The surface this antibody Fv covers belongs to a Rieske domain-containing protein. It runs across several strands and the loops around them, and mixes exposed hydrophobic side chains with many acidic ones.

Target sequence: MNTEIEPIHIGQEDDIEVGSVENFEHEEIDYAIFRLESGFFATQGHCVCADQTFLSESNVEGEELECASCGNTFSIVSGDPTSDLELPPLRIYEIYEEEGEIYLNL

Starting design: VH: EVQLQQSGAELVRPGALVKLSCKASGFTIRHQNMHWVKQRPEQGLEWIGWIFPLTGRTIYDPRFRGKASITADTSSNTAYLQLSSLTSEDAAVYYCATIVRPEYQALDYWGQGTTLTVSA VL: DIQMTQSPSSLFASLGGKVTITCKASQDVNRWLAWFQHKPGKGPRLLIHYASKLAPGIPSRFSGSGSGRDYSFSISNLEPEDIATYYCLQDYSRETFGGGTKLEIK

In silico complex, binder last:
């Protein structure tokens, strides 16, 4: 018998403007939800810098985010650092779309 | 009950290619990130990457790009790890794992491991 | 990557006794720290998540604590079944593991 895993509903795809990022909190955990021209992406909600700044406050340019506090950049798609290559990569989560709704997959 | 059953031990030659399997039961992998982890003796555990089977999207640690290829087949409920151009440094135990309880944020279900030996 | 320094690498203890294992992160992981038990021929078993929360079915003689960069894991009332290797895992950023602690009981 399969265990059904409840989908984590973020919202509607039109709730997030292309080129922007929003914070999403689920079960006391923050996630950063990005909408790019290529689709939706999710990362951990907080940067790996000492300030652990909300990544929803990042500048978004193409497929890169720039942390508002430390100024370092990361790939939104892979989570890899792109400015200081010694930084820890971000945890990446999958988002999927069904019937105009977006869901977070952990 | 949730279970991840991995394929049996492999003995391969350097330069060869191997494909390891991880069959899930008790849940569908369709909406589950399926992770792979490498363990070498005395070196602990290294995360390789995951696949999201619904979309086929993969994420790899940079150290495994070009070495590892993760795939999945939702109809057989099975994830796969392919390793290419094998060397002695690929000899390890490989685990598949997933997060069944999202509130844990931790890999709470693991396969039993597959031992890969690379002969000289 | 966030490096996890786990100590000690091995230890010996007596039945009925108590042991404590530590993990120190190279940076603040905000309590996103899990502990696993690993026995030969089996996959790792989740014991503790979010630094201190017991996984379902895990006896209360297992415990965890800590915050920031410094985390501890303890087993009290040691039983023969506790012979295993124990690992910490941070999942604040892309997952990294501690080096493990091999527990022997004499």
């Amino acid at each position: 018998m399969n265990t059904e895993i409840e989908p984590i509903h973020i919202g509607q795809e039109d709730d997030i403007e292309v080129g922007s990022v929003e914070n999403f909190e689920h079960e006391e955990i923050d996630y950063a939800i990005f909408r790019l021209e290529s689709g939706f992406f999710a990362t951990q909600g907080h940067c790996v810098c000492a300030d652990q700044t909300f990544l929803s406050e990042s500048n978004v340019e193409g497929e890169e985010l720039e942390c508002a506090s430390c100024g370092n950049t990361f790939s939104i798609v892979s989570g890899d650092p792109t400015s200081d290559l010694e930084l820890p990569p971000l945890r990446i989560y999958e988002i999927y779309e069904e019937e105009g709704e977006i869901y977070l997959n952990l | 009950e949730v279970q991840l059953q991995q394929s049996g031990a492999e003995l391969v030659r350097p330069g060869a290619l191997v494909k390891l399997s991880c069959k899930a039961s008790g849940f569908t992998i369709r909406h589950q990130n399926m992770h792979w982890v490498k363990q070498r003796p005395e070196q602990g555990l290294e995360w390789i990457g995951w696949i999201f089977p619904l979309t086929g999207r993969t994420i790899y640690d940079p150290r495994f790009r070009g070495k590892a290829s993760i795939t999945a087949d939702t109809s057989s409920n099975t994830a796969y790890l392919q390793l290419s151009s094998l060397t002695s440094e690929d000899a390890a135990v490989y685990y598949c794992a997933t997060i069944v309880r999202p509130e844990y944020q931790a890999l709470d279900y693991w396969g039993q491991g597959t031992t890969l030996t690379v002969s000289a | 990557d966030i490096q996890m320094t786990q100590s000690p690498s091995s230890l010996f203890a007596s039945l009925g006794g108590k042991v404590t294992i530590t993990c120190k992160a190279s940076q603040d992981v905000n309590r996103w720290l899990a502990w696993f038990q690993h026995k030969p021929g089996k996959g790792p078993r989740l014991l503790i998540h979010y630094a201190s929360k017991l996984a379902p079915g895990i006896p209360s003689r297992f415990s965890g604590s800590g915050s920031g960069r410094d985390y501890s894991f303890s087993i009290s009332n040691l039983e023969p079944e506790d012979i295993a290797t124990y690992y910490c895992l941070q999942d604040y950023s892309r997952e990294t593991f501690g080096g493990g602690t091999k527990l022997e009981i004499k």

Nothing here is measured: the structures of the complexes are predictions, and the effects on binding are computed from them. Binder residues always carry the word heavy or light, and all others are the target's. Numbering is sequential along each chain, not an antibody scheme.

At the start, heavy CDR-H2 lies over Ile92, Glu94 and Tyr96, while CDR-H3 reaches Leu106 and light CDR-L3 meets Pro89 and Arg91. Each candidate is built on the best design so far, the template, and compared with it.

The first candidate swaps light Ser93 to Pro in CDR-L3, where the serine grazes Pro88, Pro89 and Arg91. The predicted effect is negative, and the model cannot place the complex reliably. Proline restricts the backbone and adds bulk, either of which could disturb a closely fitted loop.

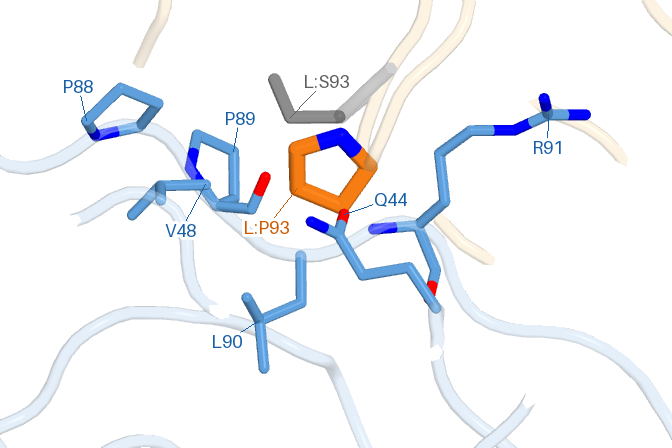
Light Ser93 to Pro, overlaid on the template near Pro88, Pro89 and Arg91, with the old side chain gray, the new orange and target residues blue. Each close-up shows one of several predicted models, with close polar atoms joined by dashes; the text goes by what most predictions agree on, which may be fewer bonds.

Heavy Arg57, in CDR-H2, rests against Phe41 and Glu94, forms a salt bridge with the latter, and hydrogen-bonds to the Val77 backbone. Swapping it to Phe is predicted to be neutral, so the template stands. The ring lies against Val77, Ile92 and Glu94, and heavy Thr55 gains a hydrogen bond to Glu94. These contacts apparently make up for the lost charge pair.

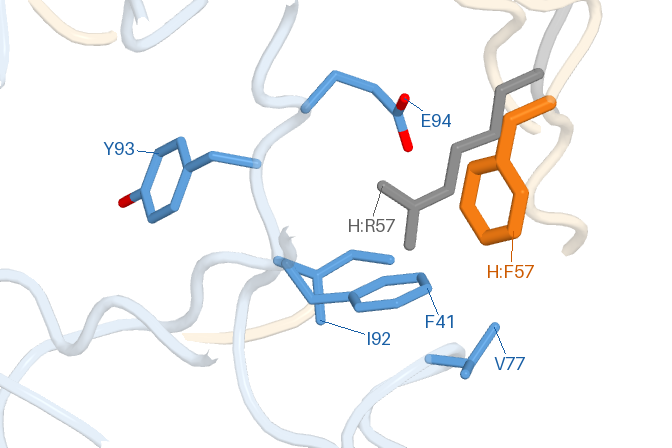
Heavy Arg57 to Phe among Phe41, Val77, Ile92 and Glu94.

Next comes light Asp28 to Thr, at a CDR-L1 position that only brushes Gln52. This is predicted to be harmless but no gain, and is not kept. Threonine makes the same faint contact, suggesting that the charge matters little here.

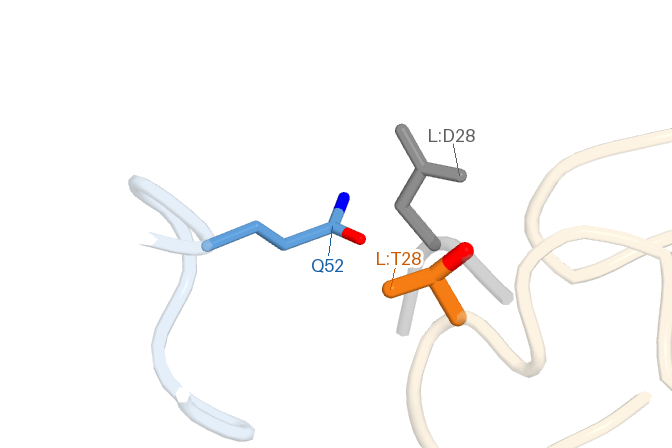
Light Asp28 to Thr beside Gln52.

Heavy Phe52, in CDR-H2, lies against Glu94, Tyr96 and Asn105. Swapping it to Asn is computed to be strongly unfavorable, and no dependable binding mode emerges. A small polar amide probably cannot replace the broad face that the ring lays over these strands.

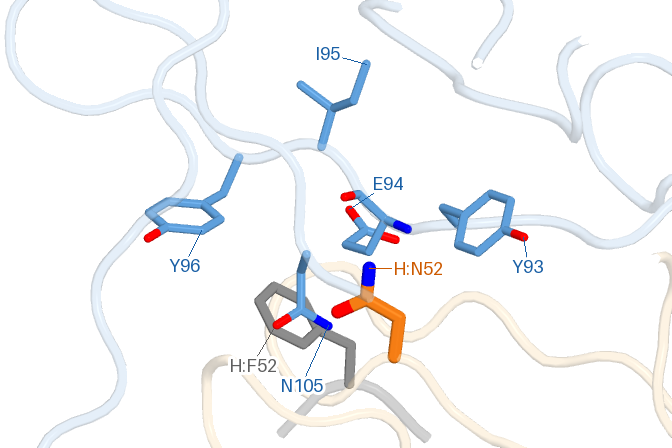
Heavy Phe52 to Asn, overlaid on the template near Glu94, Tyr96 and Asn105.

Another candidate pairs heavy Phe52 to Lys with heavy Arg57 to Lys, changing both the ring and the salt bridge at Glu94. The pair is predicted to be highly deleterious, with the docking left uncertain. Losing the ring is a plausible cause, given the asparagine result, but the two swaps cannot be separated.

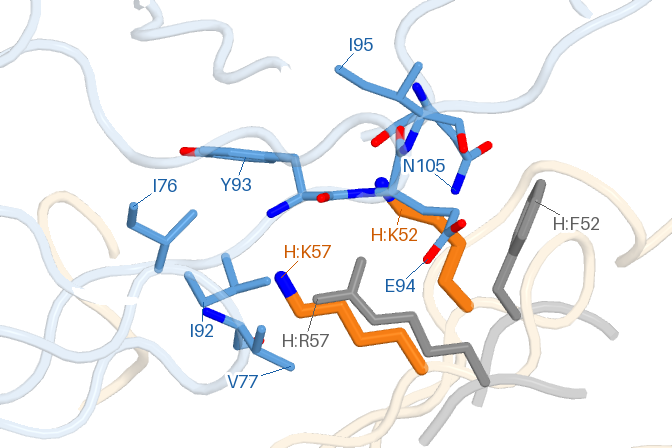
Heavy Phe52 to Lys and heavy Arg57 to Lys, overlaid on the template near Val77, Glu94 and Asn105.

Heavy Phe27 to His is tried together with light Arg94 to Ile. The phenylalanine, in CDR-H1, hardly reaches Thr3. The arginine, in CDR-L3, pairs with Asp80, hydrogen-bonds to the Ser78 backbone and leans on Pro89. Together the swaps are predicted to be harmful, and the arrangement of the complex is unresolved. Isoleucine cannot make the arginine's polar contacts, though the histidine might equally unsettle its own loop.

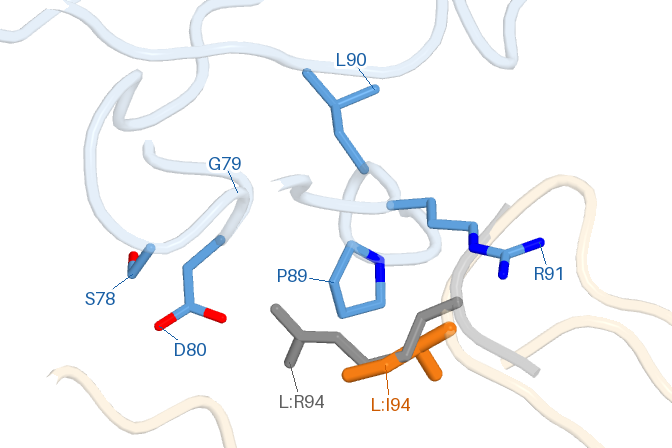
Light Arg94 to Ile near Ser78, Asp80 and Pro89.

Heavy Ile59, in CDR-H2, makes a hydrophobic contact with Ile92. For a swap to Arg, the predicted effect is strongly negative, with no trustworthy placement of the binder. A charged group is likely a poor cover for this nonpolar spot.

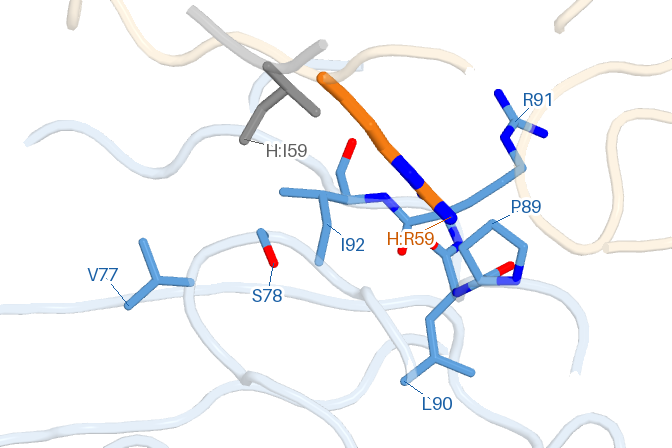
Heavy Ile59 to Arg, overlaid on the template near Val77, Ser78 and Ile92.

The following candidate combines heavy Arg57 to Glu, at the salt bridge to Glu94, with light Asp28 to Asn, at the faint contact with Gln52. It is computed to be unfavorable, and its geometry is uncertain. Since both positions have accepted an uncharged residue, repulsion between the new glutamate and Glu94 is the likelier explanation, although neither swap is tested alone.

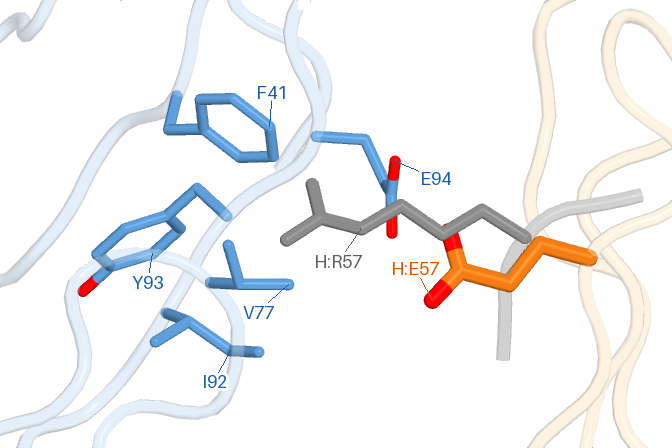
Heavy Arg57 to Glu near Phe41, Val77 and Glu94.

In CDR-H3, heavy Pro102 sits against Leu106. Swapping it to Leu is predicted to be neutral, and the proline stays. Leucine only skims Ile5, Glu6 and Leu106, so the larger side chain seems to find no snugger fit.

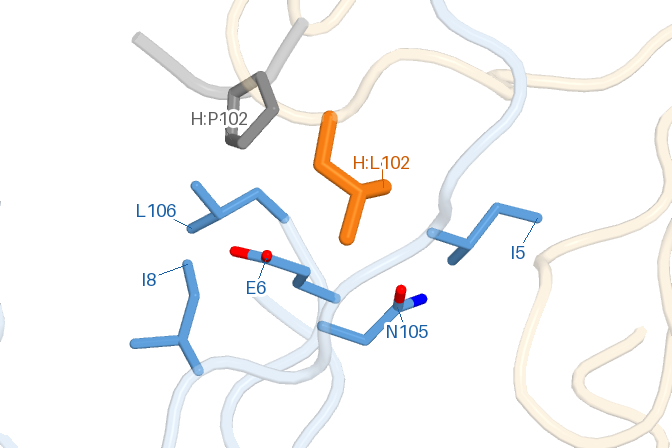
Heavy Pro102 to Leu near Ile5, Glu6 and Leu106.

We return to the contact with Ile92 for heavy Ile59 to Tyr. The predicted effect is negligible, and the template is unchanged. Tyrosine keeps that contact and hydrogen-bonds to the Ser78 backbone, while light Arg94 loses its bond there, which looks like an even trade. Size alone therefore seems not to explain the arginine result.

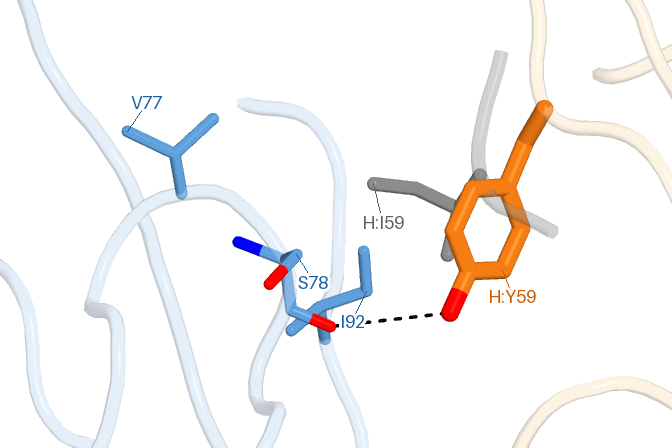
Heavy Ile59 to Tyr near Val77, Ser78 and Ile92.

Now heavy Gln32 to His is combined with light Asp91 to Thr. The glutamine, in CDR-H1, grazes Ile5 and Asn105, and the aspartate, in CDR-L3, makes a backbone hydrogen bond with Arg91. The pair is predicted to be beneficial and becomes the template.

The contacts do not explain why. Histidine just reaches Glu4 and Asn105, and threonine scarcely meets Arg91. Heavy Gln105 even loses its hydrogen bond to Tyr31, and heavy Glu103 comes near the like-charged Glu27. Neither swap can be credited alone.

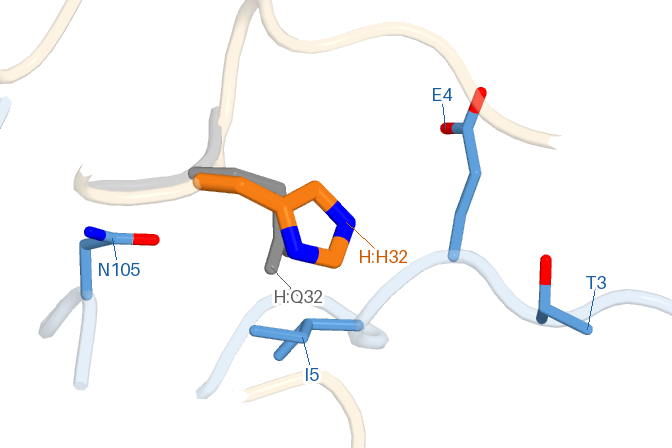
Heavy Gln32 to His near Glu4, Ile5 and Asn105.

Heavy His31, in CDR-H1, rests on Tyr96. A swap to Lys is computed to be favorable and is carried forward. Lysine keeps the Tyr96 contact and adds a salt bridge with Glu98. Its build probably explains the gain: a hydrocarbon stem to lie along the ring, and a charged tip long enough to reach the acid.

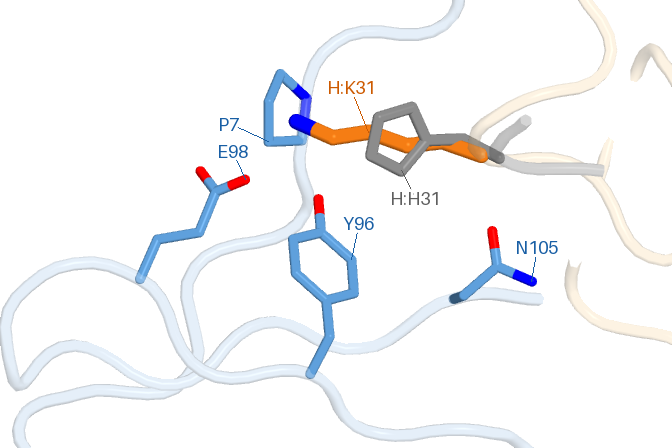
Heavy His31 to Lys beside Tyr96 and Glu98.

Light Trp32, in CDR-L1, presses against Ile29, and the next candidate swaps it to Glu. The predicted effect is large and positive, making this the new template.

Glutamate still contacts Ile29 but makes no salt bridge, and most changes occur elsewhere. Heavy Ile99 settles on Leu106. Heavy Gln105 gives up packing against Arg91, meets Ile29 and hydrogen-bonds to the His26 backbone. Heavy Glu103 is no longer close to Glu27, though light Arg94 loses its salt bridge with Asp80. Removing the bulky indole may let CDR-H3 seat better, so the gain need not come from the charge.

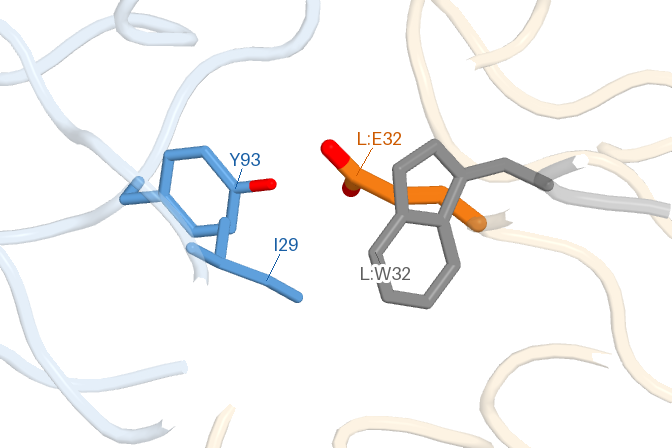
Light Trp32 to Glu near Ile29 and Tyr93.

In this template, light Ser93 lightly contacts Gln44, Val48, Pro88, Pro89 and Arg91. Swapping it to Ile is predicted to be very harmful. Isoleucine does pack against Val48, but light Ile2 leaves Pro88, heavy Arg57 leaves Phe41, and heavy Thr55 loses a hydrogen bond to Glu94. A new contact between heavy Gln105 and Leu106 evidently does not compensate. As with proline, the position seems short of room, and added bulk may shift the whole binder.

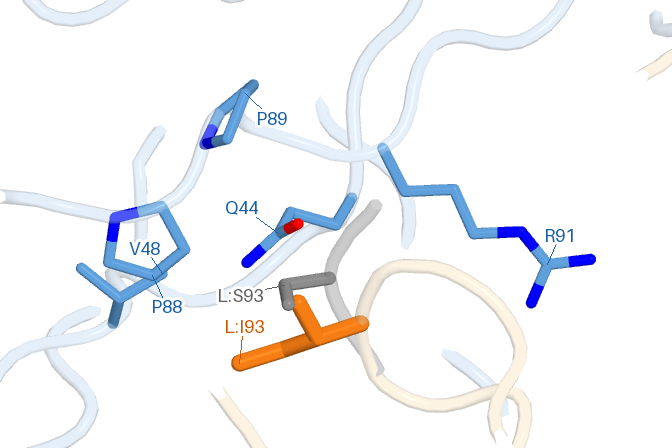
Light Ser93 to Ile among Gln44, Val48, Pro88, Pro89 and Arg91.

Heavy Phe52 to Lys is now paired with heavy Leu54 to Ile. Both original residues touch Tyr96, and the ring also covers Glu94 and Asn105. The candidate is computed to be strongly unfavorable and yields no reliable model of the complex. The isoleucine may contribute, but every candidate lacking this ring has fared much worse than its template.

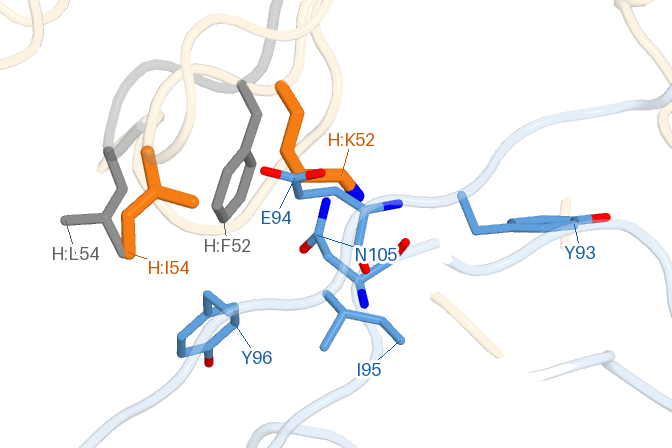
Heavy Phe52 to Lys and heavy Leu54 to Ile, overlaid on the template near Glu94, Tyr96 and Asn105.

Light Tyr50, in CDR-L2, lies across Glu28 and Ile29. Its swap to Trp is predicted to be deleterious. Tryptophan keeps only the Ile29 contact, light Glu32 loses Ile29, and heavy Ile99 loses Leu106. Heavy Gln105 trades its bond to the His26 backbone for bonds to Tyr31 and Arg91. A large ring beside Ile29 appears to undo much of the earlier rearrangement.

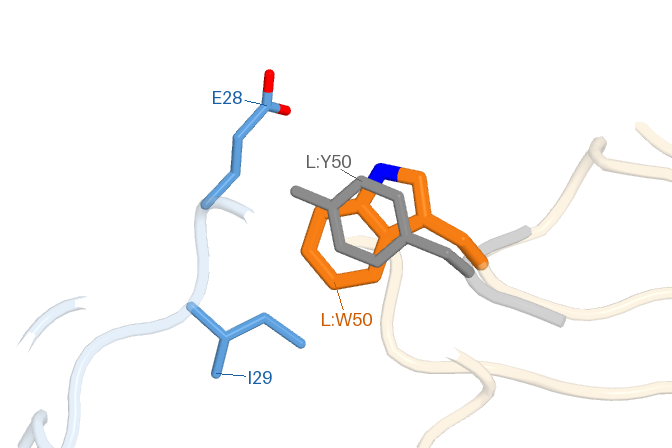
Light Tyr50 to Trp beside Glu28 and Ile29.

Heavy Ile99, in CDR-H3, sits on Leu106. Swapping it to Thr is predicted to be neutral and is not adopted. Threonine hardly reaches Leu106, but heavy Gln105 now packs there and hydrogen-bonds to Tyr31, perhaps making up the difference.

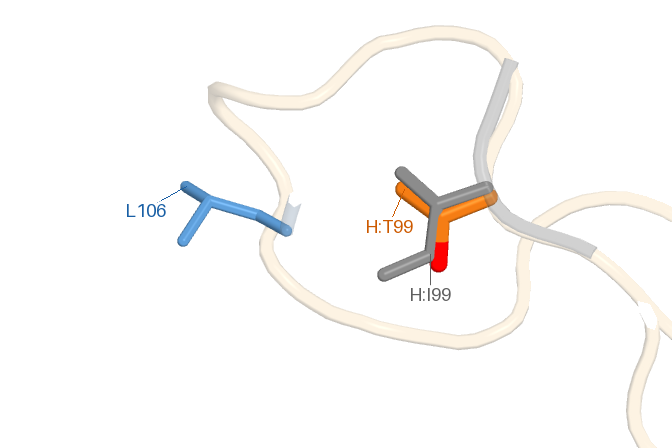
Heavy Ile99 to Thr beside Leu106.

The best design overall carries heavy His31 to Lys, heavy Gln32 to His, light Trp32 to Glu and light Asp91 to Thr. It is computed to be far more favorable than the start, and its interface is modelled with confidence.

Final design: VH: EVQLQQSGAELVRPGALVKLSCKASGFTIRKHNMHWVKQRPEQGLEWIGWIFPLTGRTIYDPRFRGKASITADTSSNTAYLQLSSLTSEDAAVYYCATIVRPEYQALDYWGQGTTLTVSA VL: DIQMTQSPSSLFASLGGKVTITCKASQDVNRELAWFQHKPGKGPRLLIHYASKLAPGIPSRFSGSGSGRDYSFSISNLEPEDIATYYCLQTYSRETFGGGTKLEIK

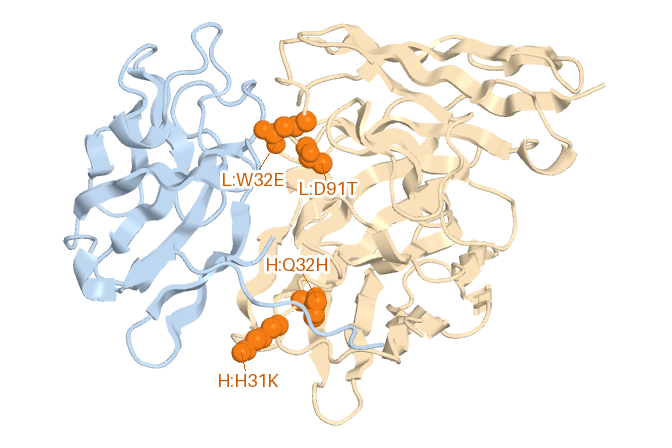
The final complex, with the target pale blue, the binder pale orange and the changed side chains as orange spheres.

The predictions favor a binder anchored on the strand bearing Ile92, Glu94 and Tyr96. That means keeping the ring of heavy Phe52, with isoleucine or tyrosine rather than arginine at heavy 59. Heavy 57 accepts arginine or phenylalanine, while an acid facing Glu94 is probably best avoided. At heavy 31, lysine is favored, spanning Tyr96 and Glu98.

On the light side, the predictions favor restraint in size. Around Ile29, glutamate at light 32 and tyrosine at light 50 are each preferred to tryptophan, and light 93 does better with serine than with proline or isoleucine. Light Tyr92 and light Glu95 also make close contacts, with the Val48 loop and Arg91 respectively, but their importance is untested. Light 28, heavy 99 and heavy 102 tolerate the swaps tried. Above all, the predictions argue against losing the ring at heavy 52, putting a charge over Ile92, and crowding the light-chain loops.